Sequence changes in a nanobody modelled against a bacterial DUF192 domain

A tryptophan carried on a loop was the most distinctive residue of the site examined here, on a DUF192 domain-containing protein from bacteria. The binder was a nanobody of 113 residues. Structures and outcomes alike were computed rather than measured, each effect coming from a comparison of predicted interfaces.

The target sequence was: MNVAGIELEIELATTPEEHILGLMYRDRLGDNEGMLFVFPKEKHLSFWMKDTRIPLSIAFINADGRIVQIESMKPYSLDTHVSREKAKYALEMNDGWFKTHKVKEDDMVKIPLTSDDKKMTGNAR

The starting nanobody sequence was: QVQLVESGGGLVQPGRSLRLSCAASGYILSLGVVAWYRQAPGKQRELVASIDPGDDTDYADSVKGRFTISRDNGKNTVYLQMNSLKPEDTAVYYCNVIQSSYWGQGTQVTVSS

This is the structural model for those sequences.
């Protein structure tokens, strides 16, 4: 995934269990490492930092790839961050990453395609 | 398909109680962190209470001692018991699985004389 001309090493969170776990219990995140949360439909998203040790910034992204909101999130905080507009994706990076790389609200990003959109799960007989 | 359905809202006088319910289908609520949010007109949604899979609970300072969140795993339902209601508790109340897109449609609570 490329953002602001930088190739990121992104973990995908595509299942409900992955969404809930997020980056909890992680001790560190590399400078250009992050997590992209992929949801099945555009909706308001809610995130928090319970059991999350790493300071993070989050970008809420709509289905068109437009960043609708960026927030900083404090470790261990139970304050919630709810997207003001509907979003389909959320990208978590180390706190300050978007500011350092001059990534702002209304910027467009390219979202990698998920295999879920292209695969049918077959039943074995 | 995951659906969350809130119920139990209504119009009540200050000092009275209400019990909200959040029933789920397509998702087992005991696997996630389930939260109640509220949104008053012209304001952002705010966290009211949460319950995790281990039954640890957390509350906003404004509701501590008055509200209690609980879970009935046999009914796949999470509750919010709201005691000593105040006019400032007036809002639409939503349940949500934290870090998900799973929201209910909301239930209106109005506290007025």
């Amino acid at each position: 995934m490329n953002v602001a001309g930088i190739e990121l090493e992104i973990e995908l969170a595509t299942t409900p269990e992955e969404h809930i776990l997020g980056l909890m219990y992680r001790d560190r995140l590399g400078d250009n490492e992050g997590m992209l949360f992929v949801f099945p439909k555009e909706k308001h998203l809610s995130f928090w930092m319970k059991d999350t040790r790493i300071p993070l910034s989050i970008a809420f992204i709509n289905a068109d790839g437009r960043i609708v909101q960026i927030e900083s999130m404090k470790p261990y905080s139970l304050d919630t961050h709810v997207s003001r507009e509907k979003a389909k994706y959320a990208l978590e990076m180390n706190d300050g990453w978007f500011k350092t790389h001059k990534v702002k609200e209304d910027d467009m990003v390219k979202i990698p395609l998920t295999s879920d959109d292209k695969k049918m799960t077959g039943n074995a007989r | 398909q995951v659906q969350l359905v809130e119920s139990g809202g209504g119009l009540v006088q200050p000092g009275r109680s209400l019990r909200l319910s959040c029933a789920a289908s397509g998702y087992i609520l005991s696997l996630g962190v389930v939260a109640w949010y509220r949104q008053a007109p012209g304001k952002q949604r705010e966290l009211v209470a949460s319950i995790d899979p281990g039954d640890d609970t957390d509350y906003a300072d404004s509701v501590k001692g008055r509200f209690t969140i609980s879970r009935d795993n046999g009914k796949n339902t999470v509750y919010l018991q709201m005691n000593s209601l105040k006019p400032e508790d007036t809002a639409v109340y939503y349940c949500n699985v934290i870090q998900s897109s799973y929201w209910g449609q909301g239930t209106q609570v109005t506290v007025s004389s």

Residues were numbered sequentially along each chain, not by an antibody convention. At the start, the target's tryptophan, Trp48, lay against Val33 of the binder's CDR1, Ser50 of CDR2, and Ile98 and Gln99 of CDR3. CDR3 also reached a target helix bearing Pro16, His19 and Ile20, while framework residues covered target His44, Thr80 and Val82. A script made each candidate by introducing one or more swaps into the binder's best version so far, called the template.

The first candidate carried Tyr102Ile, for which weaker binding was computed. The CDR3 tyrosine had rested on target Pro16, whereas the variant could not be placed with confidence. Aromatic rings often stack well on proline, and a branched aliphatic chain may have been a poor substitute.

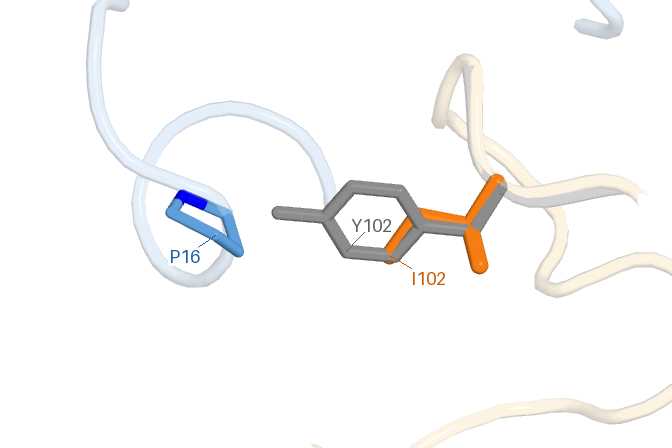
Tyr102Ile is shown beside target Pro16, with the old side chain in gray, the new one in orange and the target in blue. In every panel, a dashed line is a polar contact in that particular model; some don't hold up in repeat predictions, and the text doesn't count them.

The Ile98Leu variant was predicted to bind far less tightly than the template. Ile98 had lain against target Trp48, and no reliable pose emerged with leucine. Since the two side chains are isomers of similar hydrophobicity, the loss suggested a requirement for shape.

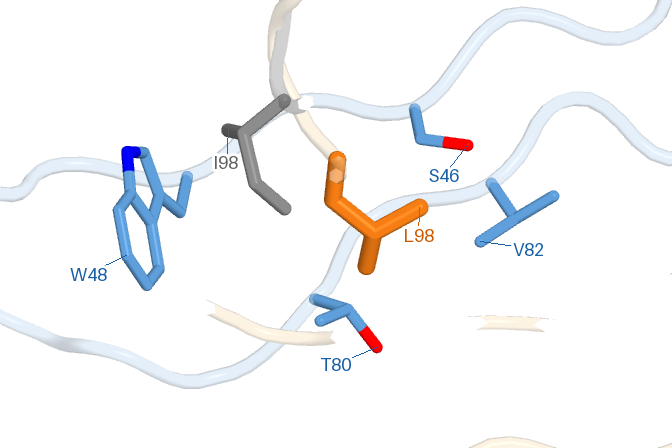
Ile98Leu is shown with target Ser46, Trp48, Thr80 and Val82.

In CDR2, Asp58Asn helped modelled binding and was carried forward. The aspartate had packed against target Leu78, which the asparagine only grazed, while new framework contacts joined binder Gln44 to target Arg84 and binder Trp103 to target Val82. Removing a charge beside a hydrophobic residue may have lowered the cost of excluding water there.

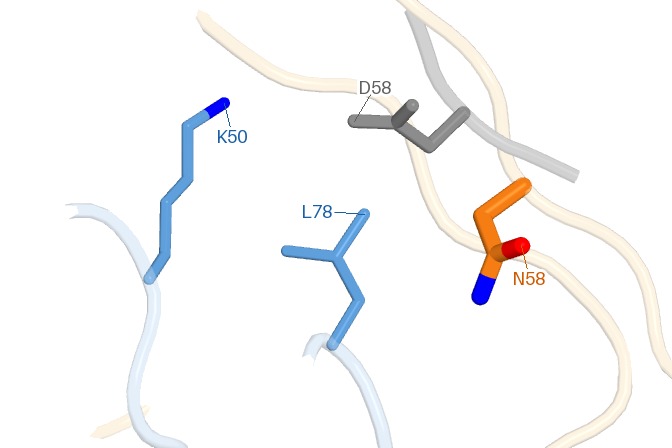
Asp58Asn is shown with target Lys50 and Leu78.

Ser100Thr was expected to leave affinity about the same. The serine had brushed target Phe39, Leu45 and Ser46, whereas threonine, with its extra methyl group, settled on target Ile20. The new contact brought no evident advantage, and the template was retained.

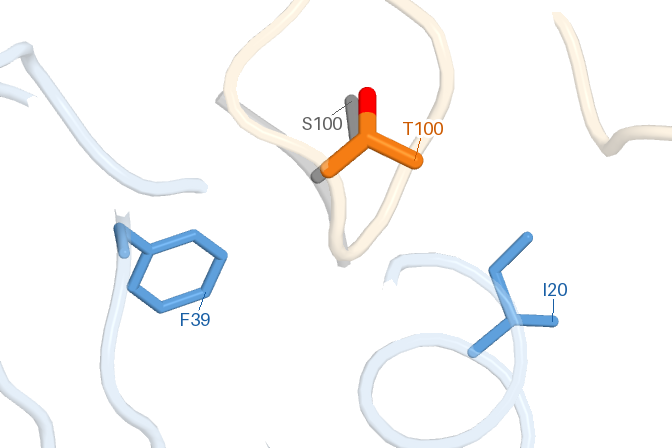
Ser100Thr is shown with target Ile20 and Phe39.

For Leu31Arg, Ser100Thr and Ser101Gly together, much tighter binding was computed, and this candidate became the template. Arg31 lightly touched target Ile20 where leucine had made no lasting contact, and Thr100 again packed against Ile20. Ser101 had rested on target Phe39 and Lys43, while glycine merely skimmed these along with His44 and Leu45. Binder Gln99 also lost its packing on target Trp48. Glycine may have let CDR3 bend more comfortably, but no single swap could be credited, and Ser100Thr alone had been neutral.

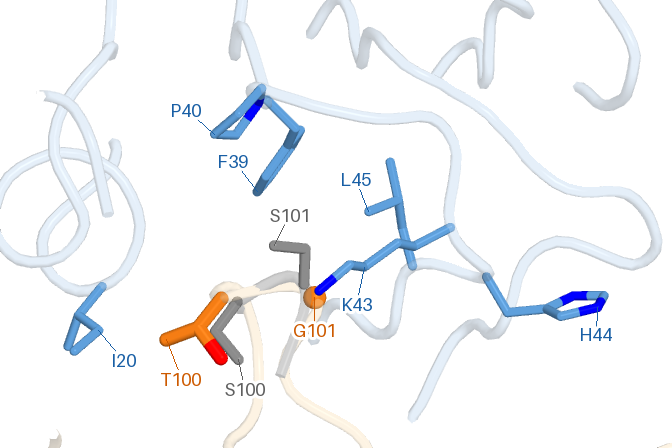
Ser101Gly and Ser100Thr are shown with target Ile20, Phe39, Lys43, His44 and Leu45.

The variant combining Tyr27Ser, Asn96Lys and Gly101Gln bound far less tightly than the template in the prediction, and its position on the target was uncertain. Asn96 had hydrogen-bonded to target Ser46, whereas Tyr27 and Gly101 had made only glancing contacts. A long, charged lysine would probably not reproduce that bond, although any of the swaps could have contributed.

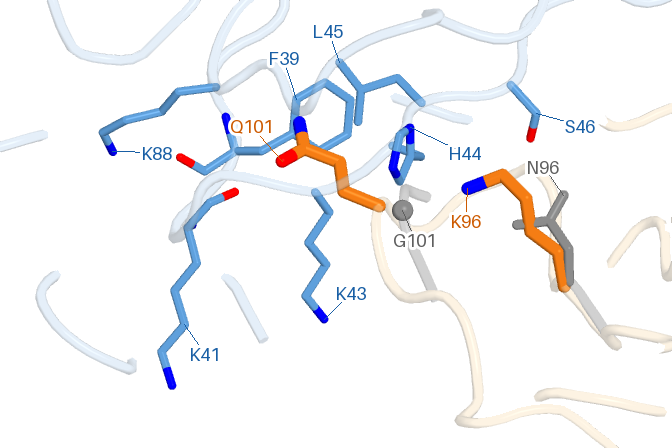
Gly101Gln and Asn96Lys are laid onto the earlier design's pose, near target Phe39, Lys43, His44, Leu45 and Ser46.

Val97Ile hindered predicted binding. Both side chains made only marginal contact with target Ser46, but elsewhere binder Arg45 ceased to pack against target His44. The added bulk may therefore have acted indirectly, by shifting the base of CDR3 and the adjoining framework.

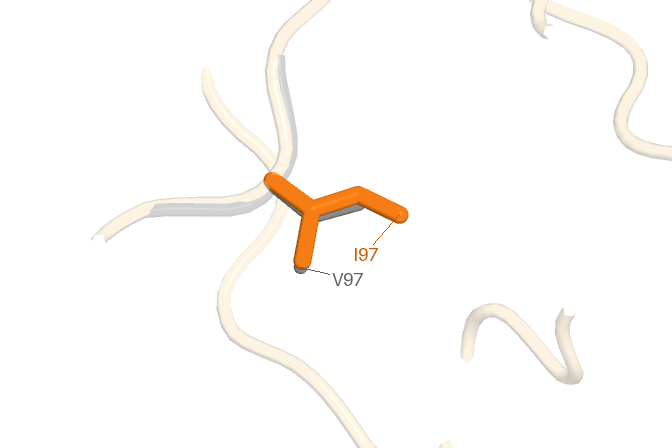
Val97Ile is shown with no target residue near enough to be drawn.

Ile98Phe was expected to lower affinity sharply. In this template the isoleucine met both Phe47 and Trp48 of the target, and phenylalanine gave no dependable arrangement of the complex. Despite these aromatic neighbours, a rigid ring apparently fitted less well than the compact branched chain.

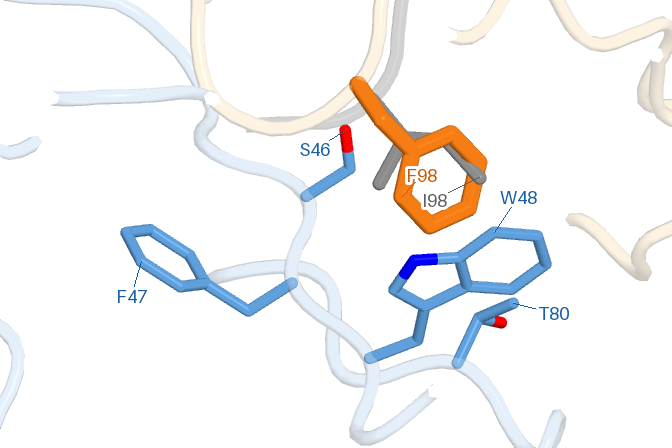
Ile98Phe is shown with target Ser46, Phe47, Trp48 and Thr80.

The combination of Ile98Tyr, Gln99Met and Thr100Trp gave much weaker computed binding, with no trustworthy pose. Gln99 had hydrogen-bonded to the backbone of target His19 and Trp48, which a methionine side chain could not do in the same way. Its neighbours, previously fitted against target Phe47, Trp48 and Ile20, both became bulkier, so crowding was also a plausible cause.

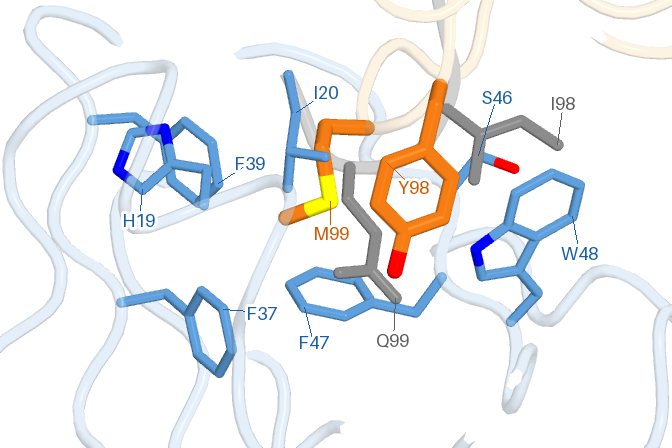
Gln99Met and Ile98Tyr are shown with target His19, Ile20, Ser46, Phe47 and Trp48.

The Thr100Met candidate was predicted to hold the target far less tightly than the template did. Threonine had packed against target Ile20 alone, while methionine extended across Pro16, His19 and Ile20. These broader contacts did not explain the loss, though accommodating a long side chain against the helix may have strained CDR3.

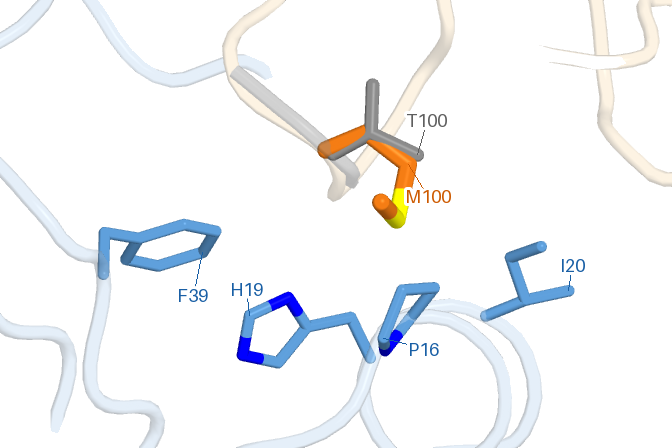
Thr100Met is shown with target Pro16, His19, Ile20 and Phe39.

Taken together, Tyr27Thr, Ile98Ser and Gly101Phe greatly hindered modelled binding, and the binder's placement was left in doubt. Serine removed the hydrophobic bulk that had faced target Phe47 and Trp48, and phenylalanine put a ring where glycine had skirted the target loop from Lys43 to Leu45. Neither effect could be separated from the loss of Tyr27, which had grazed target Ile20.

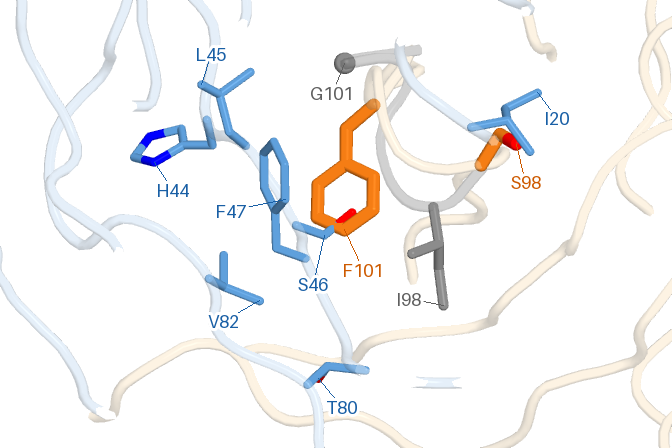
Gly101Phe and Ile98Ser are laid onto the earlier design's pose, near target His44, Leu45, Ser46, Phe47 and Thr80.

Val33Ala in CDR1 was expected to raise affinity, and it entered the template. Alanine packed against target Trp48 just as valine had, so the contacts alone did not account for the gain. The smaller side chain possibly allowed the large indole ring to sit more easily against the binder.

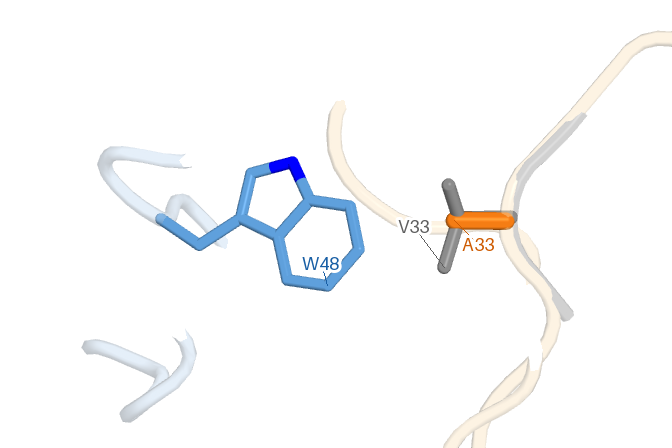
Val33Ala is shown with target Trp48.

For Gly54Lys, computed binding was essentially unaltered. Neither residue made a persistent contact with the target, so the added charge in CDR2 probably remained in solvent. The swap was not kept.

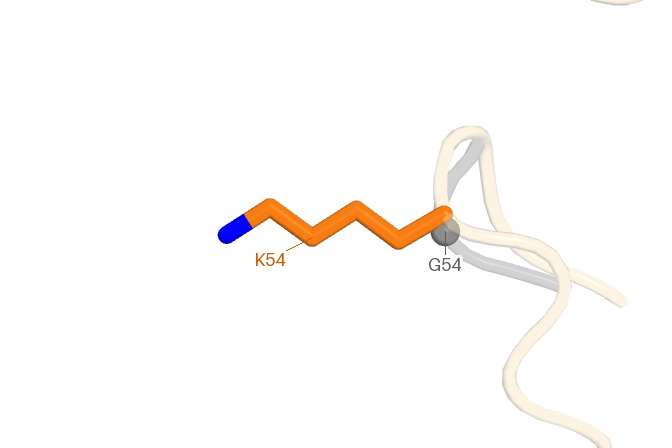
Gly54Lys is shown with no target residue close enough to appear.

The Ile28Thr variant was predicted to bind about as tightly as the template. Neither side chain engaged the target steadily, although nearby binder Arg31 gained a salt bridge to target Glu17. Ion pairs exposed to water often contribute little, which may have been the case here, and the template stayed as it was.

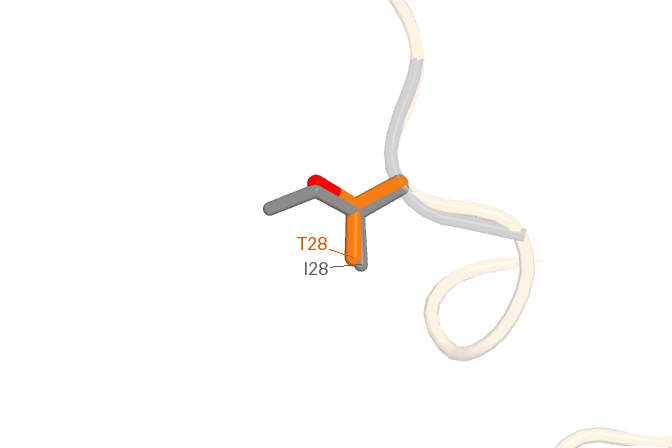
Ile28Thr is shown without target residues, none being within range.

As a set, Arg31Val, Asn58Met and Gln99Phe strongly hindered predicted binding. Position 31 still brushed target Ile20, and position 58 still rested on target Leu78. Phe99 kept the main-chain hydrogen bond with target Ser46 and packed against His19, Ile20, Phe47 and Trp48, but lacked glutamine's bonds to the backbone of His19 and Trp48. Binder Gln44, Leu47 and Thr100 also parted from target Arg84, Thr80 and Ile20, respectively. A ring replacing a polar anchor may have unsettled the wider interface, though that swap was not tested alone.

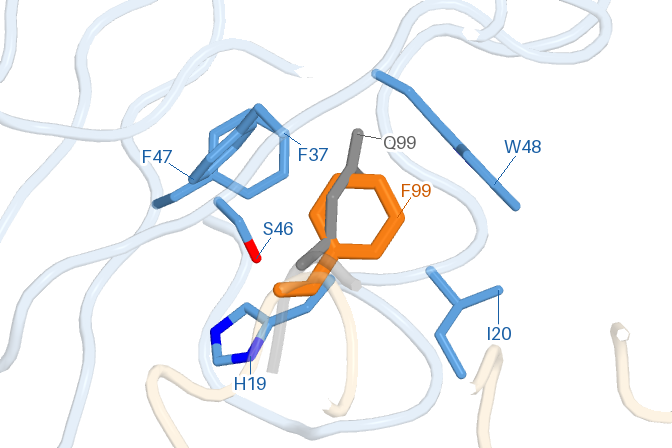
Gln99Phe is shown with target His19, Ile20, Phe37, Ser46, Phe47 and Trp48.

Gly32Met, Ile98Val and Thr100Val were together expected to lower affinity severely, and no convincing pose was found. Val98 offered less surface to target Phe47 and Trp48, Val100 lacked the hydroxyl of the threonine that had met target Ile20, and Met32 added bulk where there had been no stable contact. Their individual shares remained unresolved.

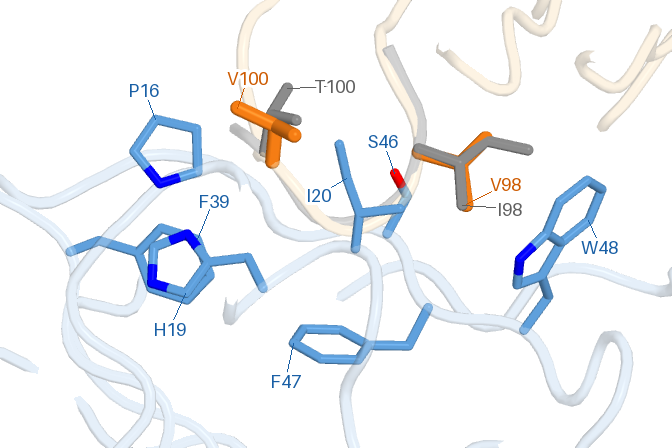
Ile98Val and Thr100Val are shown with target His19, Ile20, Phe39, Phe47 and Trp48.

For Ile98Tyr on its own, much weaker binding was computed. Tyrosine stayed on target Trp48 but exchanged Phe47 for Ser46 and Thr80. Binder Tyr27 and Asp52 gained packing on target Ile20 and Trp48, respectively, while binder Trp103 left target Val82. The interface seemed to have rearranged around a side chain of unsuitable shape.

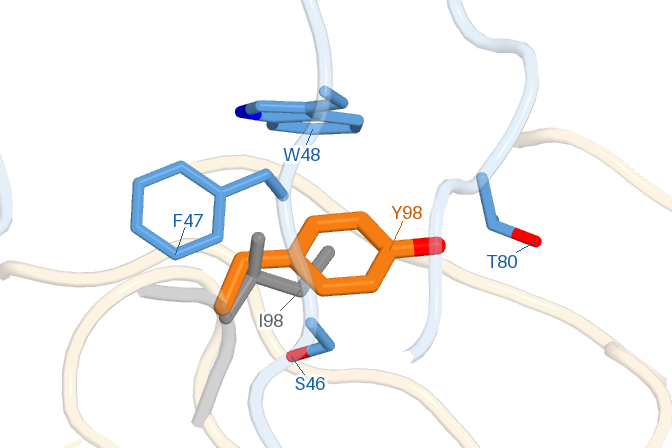
Ile98Tyr is shown with target Ser46, Phe47, Trp48 and Thr80.

The Tyr27Leu variant was modelled as binding far less tightly than the template. Tyrosine had only grazed target Ile20, and leucine made no sustained contact. So small a difference hardly explained the result, and the tyrosine may instead have supported the conformation of the binder's own loops.

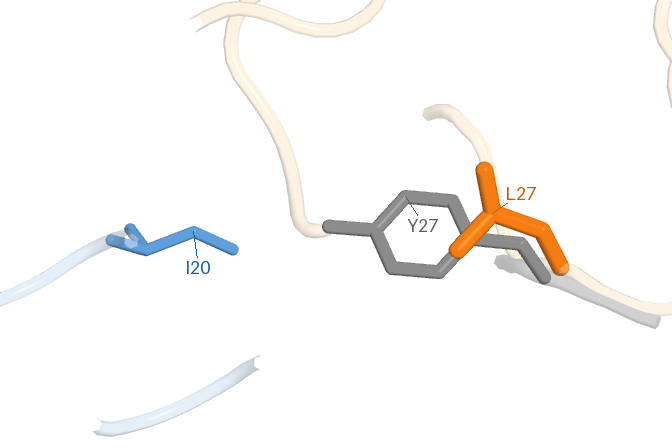
Tyr27Leu is shown with target Ile20.

In combination, Tyr27Asn, Ile98Tyr and Gly101Glu badly hindered predicted binding, leaving no credible pose. Tyr27 had brushed target Ile20, Ile98 had packed against Phe47 and Trp48, and Gly101 had lain close to Phe39 and Lys43. Ile98Tyr had already caused a large loss alone, and any attraction between the new glutamate and target Lys43 evidently did not compensate.

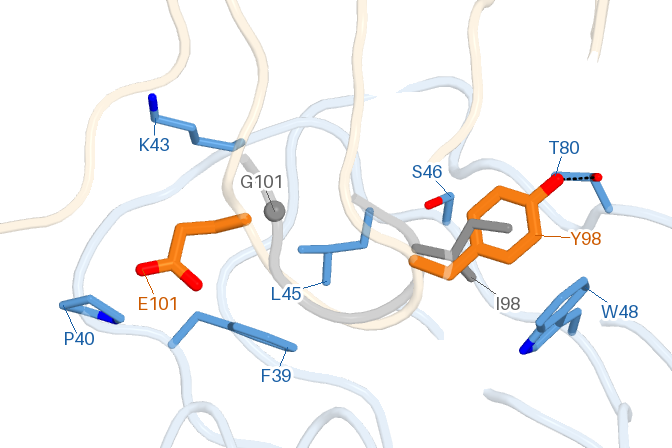
Ile98Tyr and Gly101Glu are shown with target Phe39, Lys43, Leu45, Ser46, Trp48 and Thr80.

The best design overall thus carried Leu31Arg, Val33Ala, Asp58Asn, Ser100Thr and Ser101Gly. It was predicted to bind far better than the starting nanobody, and its interface was modelled with confidence.

Its sequence was: QVQLVESGGGLVQPGRSLRLSCAASGYILSRGAVAWYRQAPGKQRELVASIDPGDDTNYADSVKGRFTISRDNGKNTVYLQMNSLKPEDTAVYYCNVIQTGYWGQGTQVTVSS

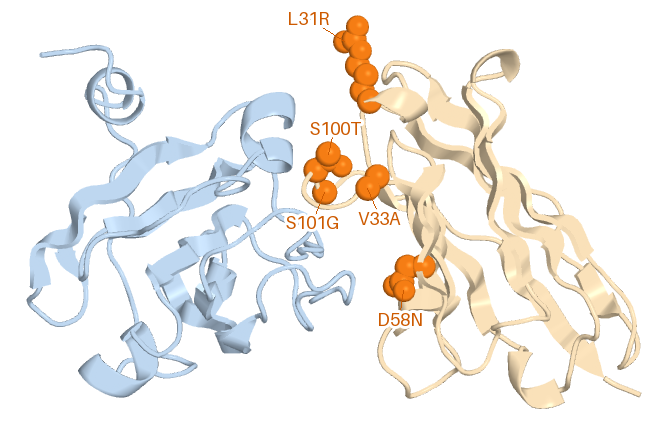
The whole final complex is shown with the target in pale blue, the binder in pale orange and the side chains that differ from the start as orange spheres.

The predictions favored a binder whose CDR3 closely followed the target loop from Ser46 to Trp48. Binder Asn96 hydrogen-bonded to target Ser46, Ile98 fitted against Phe47 and Trp48, and Gln99 bonded to the backbone of both that loop and the neighbouring helix. Around this core they favored small side chains in the binder, namely alanine at 33, serine or threonine at 100 and, as part of a combined change with Arg31, glycine at 101. They also preferred neutral asparagine to aspartate at 58, beside target Leu78, and retention of Tyr27. The remaining interface came from acidic Asp52 and Asp56 paired with target Lys50, and from framework Tyr37, Gln44, Leu47 and Trp103 spread over target His44, Thr80, Val82 and Arg84.

The changes to avoid, on the same predicted evidence, were replacing binder Ile98 even with its isomer, enlarging position 97 and placing a long side chain at 100. Giving up the amides at 96 and 99 or adding bulk at 101 also appeared unfavorable, although only in combined swaps. Throughout, the predictions rewarded close fit more than additional hydrophobic contact.